The target is 2-oxoglutarate ferredoxin oxidoreductase subunit delta, from Actinomycetota.

Target sequence (residues written without a prefix): MAATDPTDHTDTAAGRVSRGTLVIDTERCKGCELCIAACPPSVLEMSAEVNEMGYRFPVLHVGCTGCTACQMVCPDYVFDVYRFKKERPAGEASA

Starting antibody Fv (heavy chain H: and light chain L:, each numbered sequentially): VH: EVQLVQSGAEVKKPGESLKISCKGSGYDVTKYFLGWVRQMPGKGLEWMGLIIFRQSHAEYSPSFQGQVTISADKSITTAYLQWSSLKASDTAMYYCARDNHYLGNAYDSWGQGTLVTVSS VL: DIVMTQTPLSSPVTLGQPASISCRSSQSTNAGADVDLVSWLQQRPGQPPRLLIYEADYRFSGVPDRFSGSGAGTDFTLKISRVEAEDVGVYYCMQSYKQPRTFGGGTKVEIK

Structure prediction before any mutation:
């Protein structure tokens, strides 16, 4: 069987268990949507509601990898990014 | 198979411009970042910056900000590193590497390198 | 910037004996939930670097099990349990937690 890139899968095969998360300061957001376009697993969408300034802001869904793309592109410093340790079997990772 | 193929070696004079390339294949480049790394002769590795292919957004090390331009053309899966005016101190090996966010942003695939020689 | 400090600078090793390389970061590389975004690279003479270890202690696909990584916070170690001739080269740690990404200064492993 020809090998495929295991990280090139969509929702279920690409590890649609979140490996990271975001703390989103929604009140800083001015609705530019750059983070939506930058997110490699495509797990951000704009809210239906608006913040106090009247802008829609990002909402996170499952599948974040903690890659920091959203933080890098955001002009308003909306994101703090965190990553989780994934479970590994004994002896798989170097100890 | 993930491959990063870089453009060939360059011999240039100070003051000349240069654009070198890194072409990715065997994966969807828009789902990853790509980093540029300098290695001066006999020295260690220095991170220059990266590009987010999906957005064509470049980030730079403070040491290289304003010294080079990092860009990409998604339609041909290629990233670029560019100087407007080369200096002799730009003589180095330049690597591109895939930034894999599934692996904690480790650099899991490397180009073969492009040797740039700048001499009068 | 997070400074990555490697020791030793050079590690001459008898064939078949272990090697241990240290990397210290100037600030925590912990991205939460006990994940440290530190990787280890090997550069053989005349070759590009290759990935050995990611997230401090995961071995990359295809890397021999004689390579292992450990550490957390600011102290990280790469071990080679039995050095082989093909392990000659320069080893680098790298942090990918904060921009700019930064490398350690490198450790040359050679057979004495």
């Amino acid at each position: 069987m020809a090998a495929t890139d295991p990280t090139d899968h969509t929702d279920t095969a690409a590890g649609r268990v979140s490996r990271g998360t975001l703390v989103i300061d929604t009140e800083r957001c001015k609705g530019c949507e750059l983070c939506i376009a930058a997110c490699p697993p495509s797990v951000l969408e704009m809210s239906a509601e608006v913040n106090e300034m009247g802008y829609r802001f990002p909402v996170l869904h499952v599948g974040c990898t903690g890659c920091t793309a959203c933080q890098m592109v955001c002009p308003d410093y909306v994101f703090d990014v965190y990553r989780f340790k994934k479970e590994r079997p004994a002896g798989e990772a170097s100890a | 198979e993930v491959q990063l193929v870089q453009s060939g070696a360059e011999v240039k004079k100070p003051g000349e411009s240069l654009k070198i390339s890194c072409k990715g294949s065997g994966y969807d480049v828009t789902k990853y970042f790509l980093g540029w790394v300098r290695q001066m002769p006999g020295k260690g590795l220095e991170w220059m910056g990266l590009i987010i292919f999906r957005q064509s957004h470049a980030e730079y090390s403070p040491s290289f900000q304003g010294q080079v331009t990092i860009s990409a053309d998604k339609s041909i899966t290629t990233a670029y590193l560019q100087w407007s005016s080369l200096k002799a101190s730009d003589t180095a090996m330049y690597y591109c590497a895939r930034d894999n966010h599934y692996l904690g942003n480790a650099y899991d695939s490397w180009g073969q390198g492009t040797l740039v020689t700048v001499s009068s | 910037d997070i400074v990555m400090t490697q020791t030793p600078l050079s590690s001459p090793v008898t064939l078949g004996q272990p090697a241990s390389i240290s990397c210290r970061s100037s600030q925590s590389t912990n991205a939460g939930a006990d994940v440290d975004l530190v990787s280890w690279l090997q550069q053989r003479p005349g070759q590009p670097p290759r990935l050995l270890i990611y997230e401090a202690d995961y071995r990359f696909s295809g890397v021999p099990d004689r390579f292992s990584g450990s550490g957390a916070g600011t102290d990280f170690t790469l071990k080679i349990s039995r050095v082989e001739a093909e392990d000659v080269g320069v080893y680098y740690c790298m942090q990918s937690y904060k921009q700019p990404r930064t490398f350690g200064g490198g450790t040359k492993v050679e057979i004495k």

Every structure and binding effect here comes from a computer model's assessment of the interface, and none is measured.

What happens with D to E at position H:28 and Y to H at position H:32? The mutant is predicted to bind worse than the starting design, which stays as the template. Neither original CDR-H1 residue holds a steady contact with the target, and the mutant cannot be placed reliably, so contacts do not explain the loss.

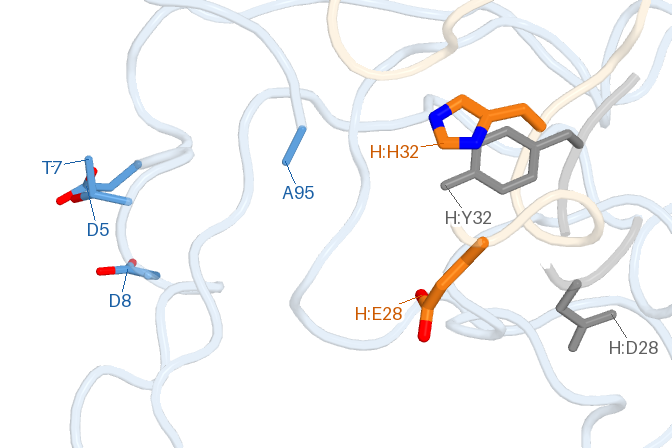
Y to H at position H:32 and D to E at position H:28, with old side chains gray, new ones orange and target D5, T7, D8 and A95 blue. The close-ups each come from a single predicted structure, whose polar contacts are dashed; some don't hold up in repeat predictions, and the text doesn't count them.

How do Y to N at position H:27 and F to I at position H:33 fare? They are predicted to impair binding. H:Y27 has no stable contact, but H:F33 rests against target C67, A69 and M72. Losing that ring may cost hydrophobic packing, though the mutant's pose is uncertain and either mutation could be responsible.

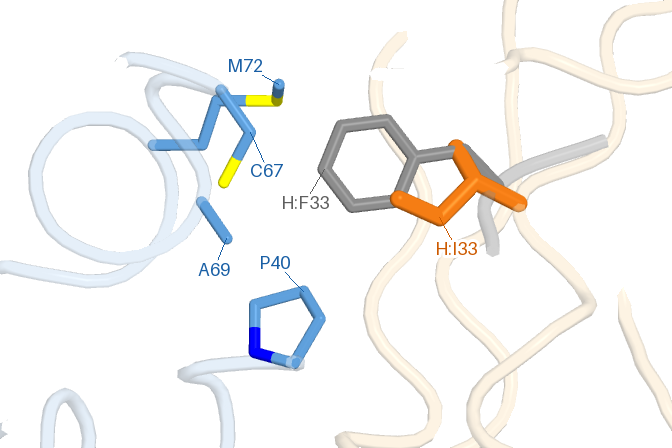
F to I at position H:33, overlaid on the template's pose, with target P40, C67, A69 and M72.

What does R to G at position L:101 do? It is predicted to be deleterious. The arginine only grazes target M72, and the mutant has no reliable pose. Glycine may loosen CDR-L3, but the contacts cannot show this.

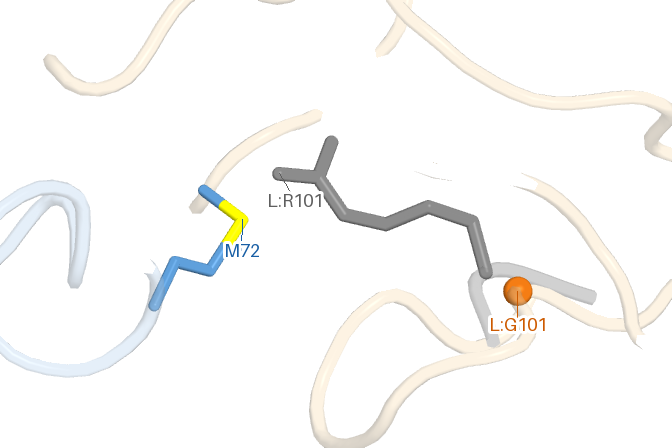
R to G at position L:101, with target M72.

What follows from A to Y at position L:33 and Y to H at position L:54? The pair is predicted to improve binding and becomes the template. In CDR-L1, L:Y33 lies against target F84 as the alanine did, plausibly offering it more surface. Framework position L:54 has no steady contact before or after. Around target R83, H:N105 gains a hydrogen bond and L:A31 gains packing, while H:Y102 loses a backbone hydrogen bond and L:E55 a salt bridge. Neither mutation can be credited alone.

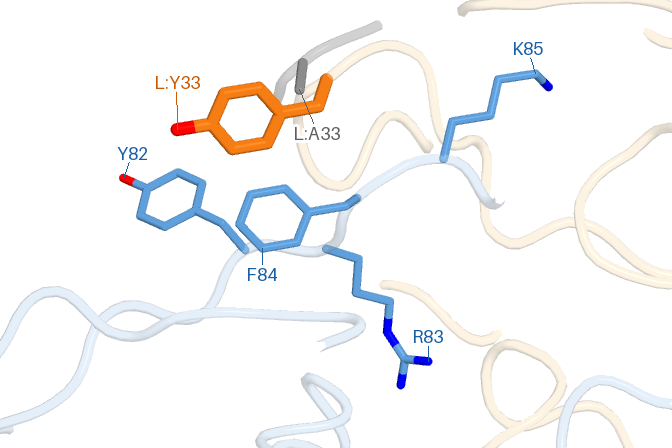
A to Y at position L:33, with target Y82, R83, F84 and K85.

What about H to N at position H:101 with Y to D at position L:58? This mutant is predicted to bind better, and both mutations are carried forward. In CDR-H3, H:N101 keeps the histidine's hydrogen bond to target T65, backbone bond to R83 and contact with C67, but no longer packs against P40 or T65. In CDR-L2, L:D58 gives up the tyrosine's packing with K86 and R88 and its bond to the K86 backbone. It only brushes K86, yet its negative charge may suit this basic stretch. Backbone hydrogen bonds also form from H:Y102 to R83 and from L:Y33 to K85.

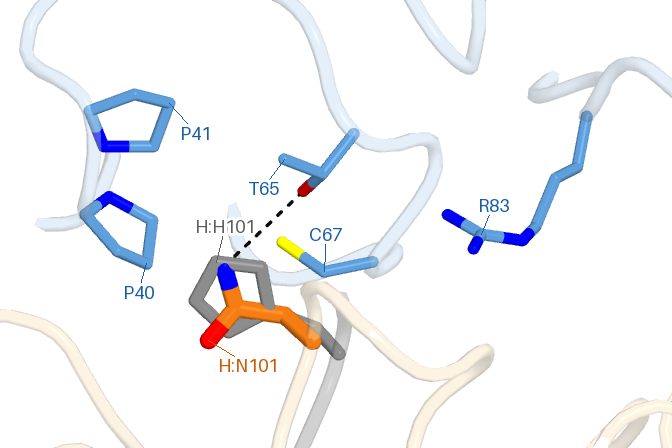
H to N at position H:101, with target P40, P41, T65, C67 and R83.

How does I to Q at position H:52 affect binding? It is predicted to impair binding severely. The CDR-H2 isoleucine sits against target A69 and M72, whereas glutamine hydrogen-bonds to the A37 backbone. The pose shifts, parting H:F33 from C67 and H:L50 from M72. A polar bond appears to be a poor trade for this nonpolar fit.

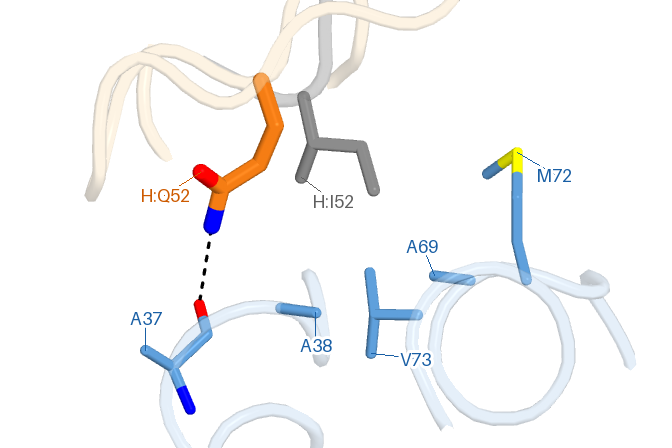
I to Q at position H:52, with target A37, A38, A69, M72 and V73.

What comes of G to Q at position H:104 and A to E at position L:31? The mutant is predicted to bind worse. H:Q104 only skims target R19, T65 and R83, and L:E31 loses the alanine's backbone-to-backbone hydrogen bond with R83. H:N101 and H:Y102 lose their backbone bonds to R83 too. New heavy-chain contacts with D5 and T7 apparently do not compensate.

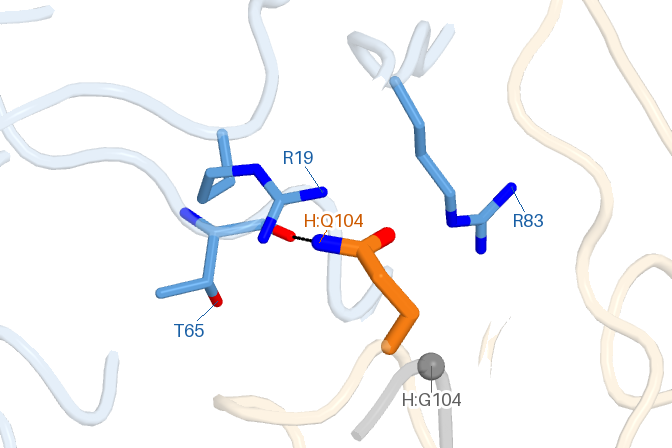
G to Q at position H:104, with target R19, T65 and R83.

What is the effect of E to D at position L:55 and Q to Y at position L:99? The pair is predicted to be strongly deleterious. L:D55 retains the template's salt bridges to target R19 and R83, and L:Y99 presses on M72, which the glutamine hardly reached. However, H:F33 loses C67, H:L50 loses M72 and H:I52 loses A69. The tyrosine may crowd this patch, or the shorter acid may pull the binder out of position.

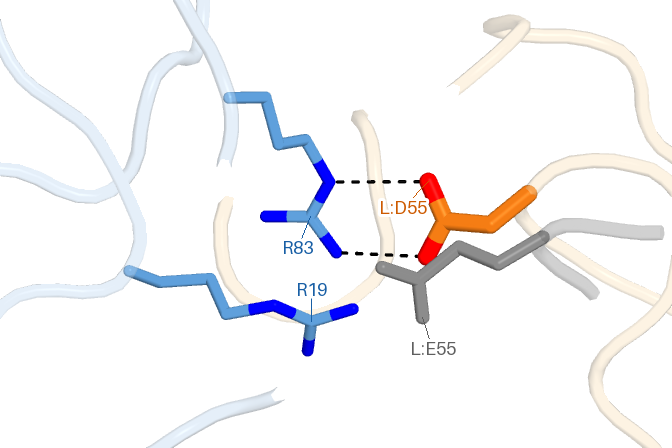
E to D at position L:55, with target R19 and R83.

What does D to Y at position L:58 do on its own? The mutant is predicted to bind far worse. Where aspartate only brushed target K86, tyrosine bonds to its backbone and contacts K85, R88 and A93. Meanwhile, the backbone bonds from H:Y102 to R83 and from L:Y33 to K85 disappear. This reversal isolates a preference for aspartate over tyrosine, and it shows that a residue can touch more of the target while serving the whole interface less well.

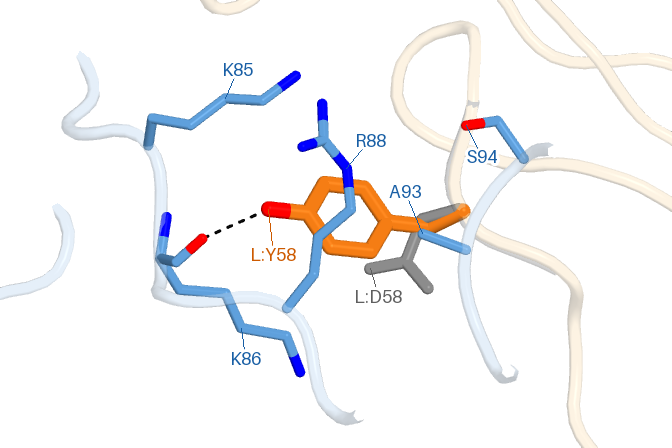
D to Y at position L:58, with the template overlaid on the new pose beside target K85, K86, R88, A93 and S94.

How do D to W at position L:58 and Q to I at position L:99 compare with the template? They are predicted to impair binding. Both replace glancing contacts with packing, L:W58 against target K86, E87 and R88, and L:I99 against M72. But L:E55 loses its salt bridge to R19 and H:N105 its contact with C67. Added nonpolar surface seems not to repay those losses and the missing charge.

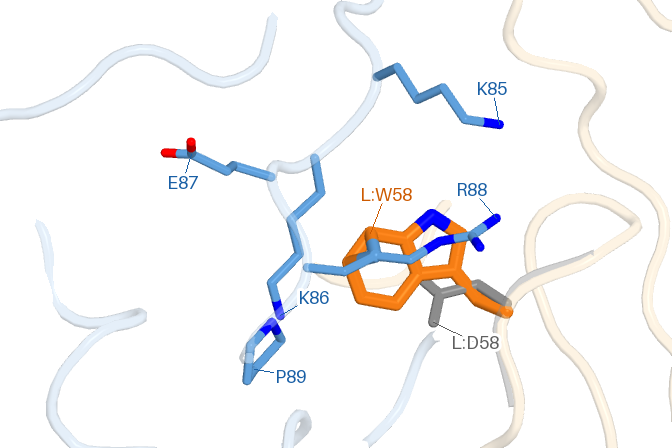
D to W at position L:58, with the template overlaid on the new pose beside target K85 through P89.

What happens with F to M at position H:33? It is predicted to be deleterious. Phenylalanine spans target C67, A69 and M72, while methionine reaches only M72. Neighbors pick up some packing, but H:Y102 loses its backbone bond to R83. A flat, nonpolar ring probably covers this patch better than a flexible chain.

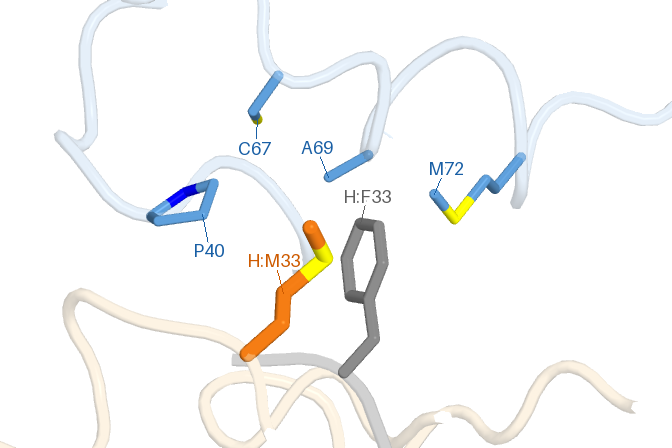
F to M at position H:33, with target P40, C67, A69 and M72.

And A to S at position L:31? The mutant is predicted to bind worse. Serine still hydrogen-bonds to the backbone of target R83, but the alanine's backbone-to-backbone pairing is gone, as is the packing of L:Y33 against R83. Even a small polar addition may disturb how CDR-L1 lines up with this strand.

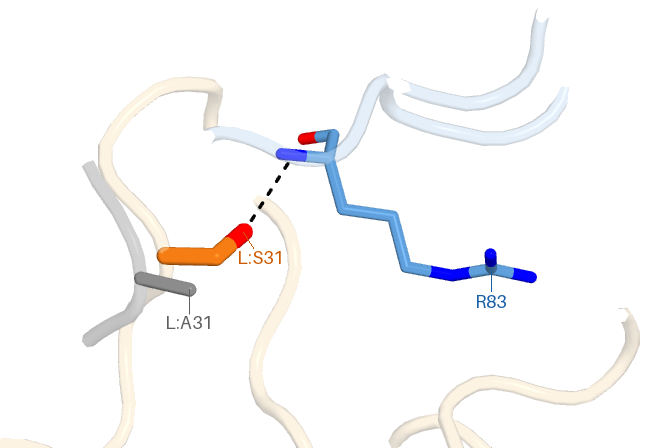
A to S at position L:31, with target R83.

What results from Y to R at position L:33 and D to T at position L:58? They are predicted to impair binding greatly. In the template, L:Y33 lies along target Y82, R83 and F84 and pairs with the K85 backbone, while L:D58 sits near K86. The mutant has no trustworthy pose, but removing a ring and making the binder more positive beside a basic segment are both plausible costs.

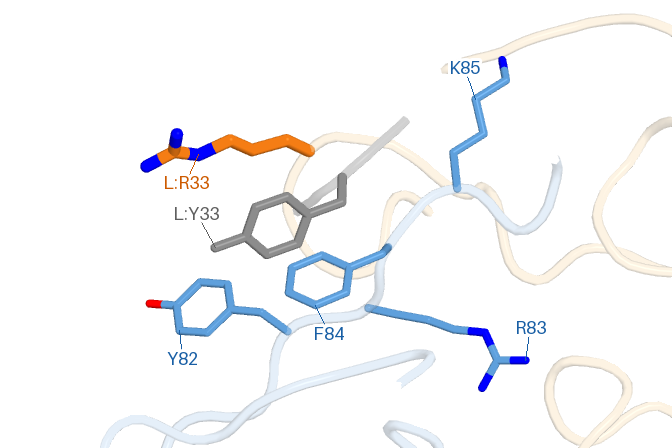
Y to R at position L:33, with target Y82, R83, F84 and K85.

How does G to Q at position H:104 fare alongside D to E at position L:58? The pair is predicted to be deleterious. L:E58 grazes target K86 as aspartate did. H:Q104 goes beyond glycine's light touch, packing against R83 and hydrogen-bonding to it and to the R19 backbone. Yet H:N101 and H:Y102 again lose their backbone bonds to R83. Both mutants with H:Q104 share this loss, suggesting that CDR-H3 needs glycine's small size or flexibility, though neither isolates the mutation.

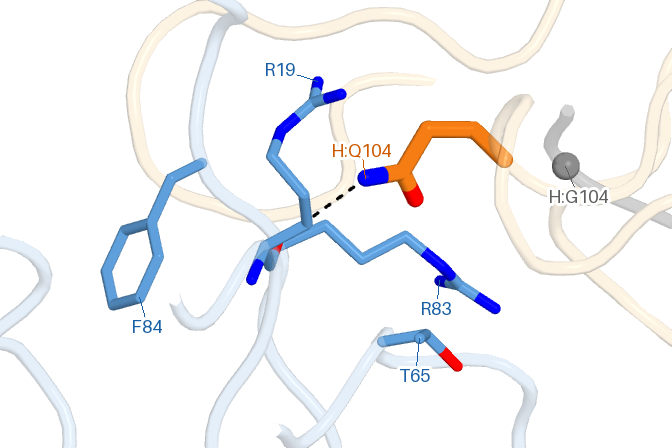
G to Q at position H:104, with target R19, T65, R83 and F84.

What does Q to V at position H:55 do? It is predicted to be beneficial and joins the template. Valine keeps the glutamine's packing against target A37 and A38 and drops its hydrogen bond to the backbone of target L34. A compact nonpolar side chain probably suits these helical alanines, and the lost bond may have been worth little in competition with water.

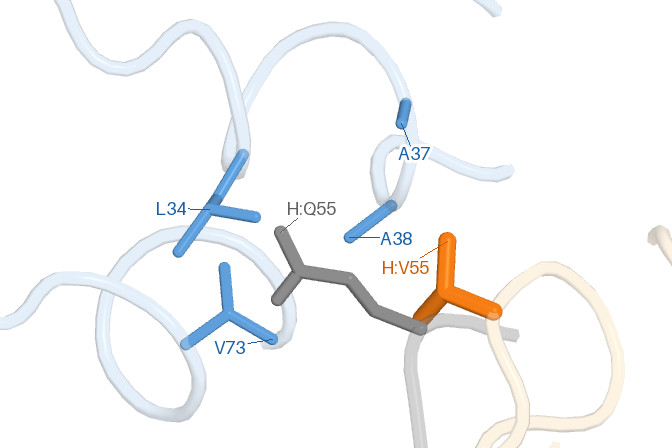
Q to V at position H:55, with target L34, A37, A38 and V73.

What follows from G to E at position L:32 and H to Y at position L:54? The mutant is predicted to bind much worse. L:G32 lightly touches target Y82 and R83, whereas L:E32 has no steady contact, and neither residue at L:54 has one. L:A31 loses its backbone pairing with R83, and L:Y33 comes away from Y82 and F84. Glycine may let CDR-L1 fit the strand, although the framework mutation could also contribute.

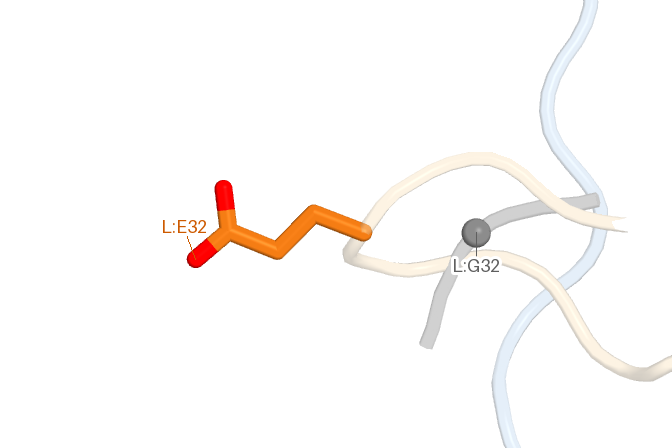
G to E at position L:32, with the template overlaid on the new pose and no target residue within drawing range.

What about L to N at position H:103 with A to Q at position L:31? They are predicted to impair binding. H:N103 loses the leucine's faint contact with target R83, and L:Q31 trades backbone pairing with R83 for packing against Y82. Each replacement of L:A31 loses that pairing, which may be their common cost.

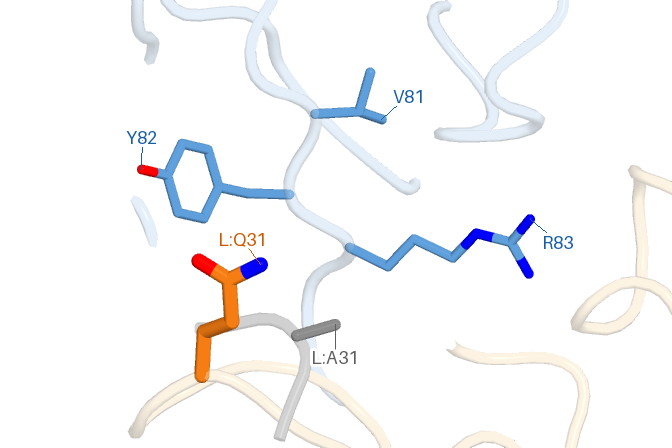
A to Q at position L:31, with target V81, Y82 and R83.

What is the effect of F to Y at position H:33 and D to G at position L:34? The pair is predicted to be highly deleterious. H:Y33 keeps the ring's contacts and adds hydrogen bonds to the backbones of target C67 and A69, while L:34 only skims K85 in either form. However, H:L50 and H:H57 lose M72, and L:Y33 loses its backbone bond with K85. The hydroxyl may displace neighboring packing, or glycine may loosen CDR-L1.

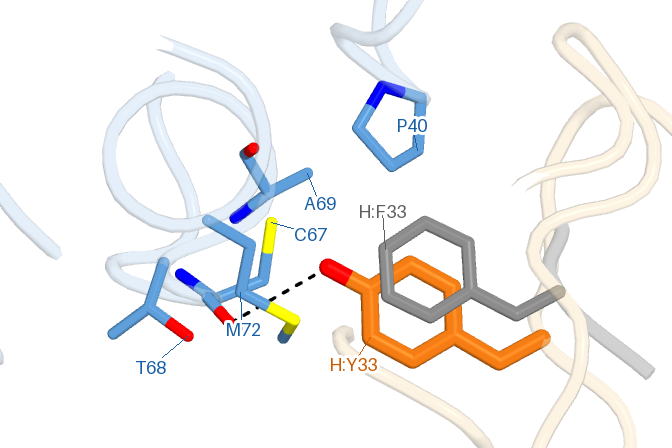
F to Y at position H:33, with target P40, C67, T68, A69 and M72.

The best design overall carries Q to V at position H:55, H to N at position H:101, A to Y at position L:33, Y to H at position L:54 and Y to D at position L:58. It is predicted to bind far better than the start, with a confidently modelled interface.

Its sequence: VH: EVQLVQSGAEVKKPGESLKISCKGSGYDVTKYFLGWVRQMPGKGLEWMGLIIFRVSHAEYSPSFQGQVTISADKSITTAYLQWSSLKASDTAMYYCARDNNYLGNAYDSWGQGTLVTVSS VL: DIVMTQTPLSSPVTLGQPASISCRSSQSTNAGYDVDLVSWLQQRPGQPPRLLIHEADDRFSGVPDRFSGSGAGTDFTLKISRVEAEDVGVYYCMQSYKQPRTFGGGTKVEIK

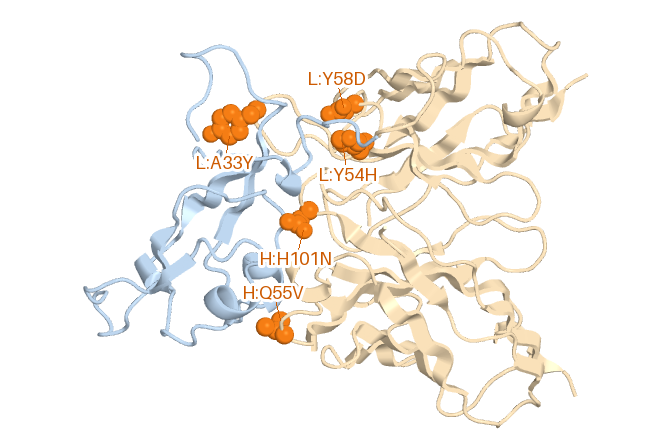
The final complex, with the target pale blue, the binder pale orange and side chains that differ from the start as orange spheres.

The predictions favor nonpolar cover for target C67, A69, M72 and V73, centered on phenylalanine at H:33 and isoleucine at H:52 and supported by H:L50 and H:H57. Beside it, they prefer a small hydrophobic residue at H:55 against A37 and A38, with H:R54 hydrogen-bonding to S42 and the nearby backbone.

Along target Y82 to K85, they favor backbone hydrogen bonds from H:N101, H:Y102, L:A31 and L:Y33. That arrangement goes with alanine at L:31, an aromatic ring at L:33 and a polar side chain at H:101 that bonds to T65, and it probably benefits from glycines at L:32 and H:104. Acidic residues meet the surrounding positive charge, with salt bridges in the final model from L:E55 to R19 and R83, L:D57 to K85 and L:D58 to K86.

The predictions argue against glutamine at H:52, larger side chains at L:31 and bulky aromatics at L:58, and more generally against new contacts made at the expense of the packing around M72 or the backbone bonds to R83 and K85.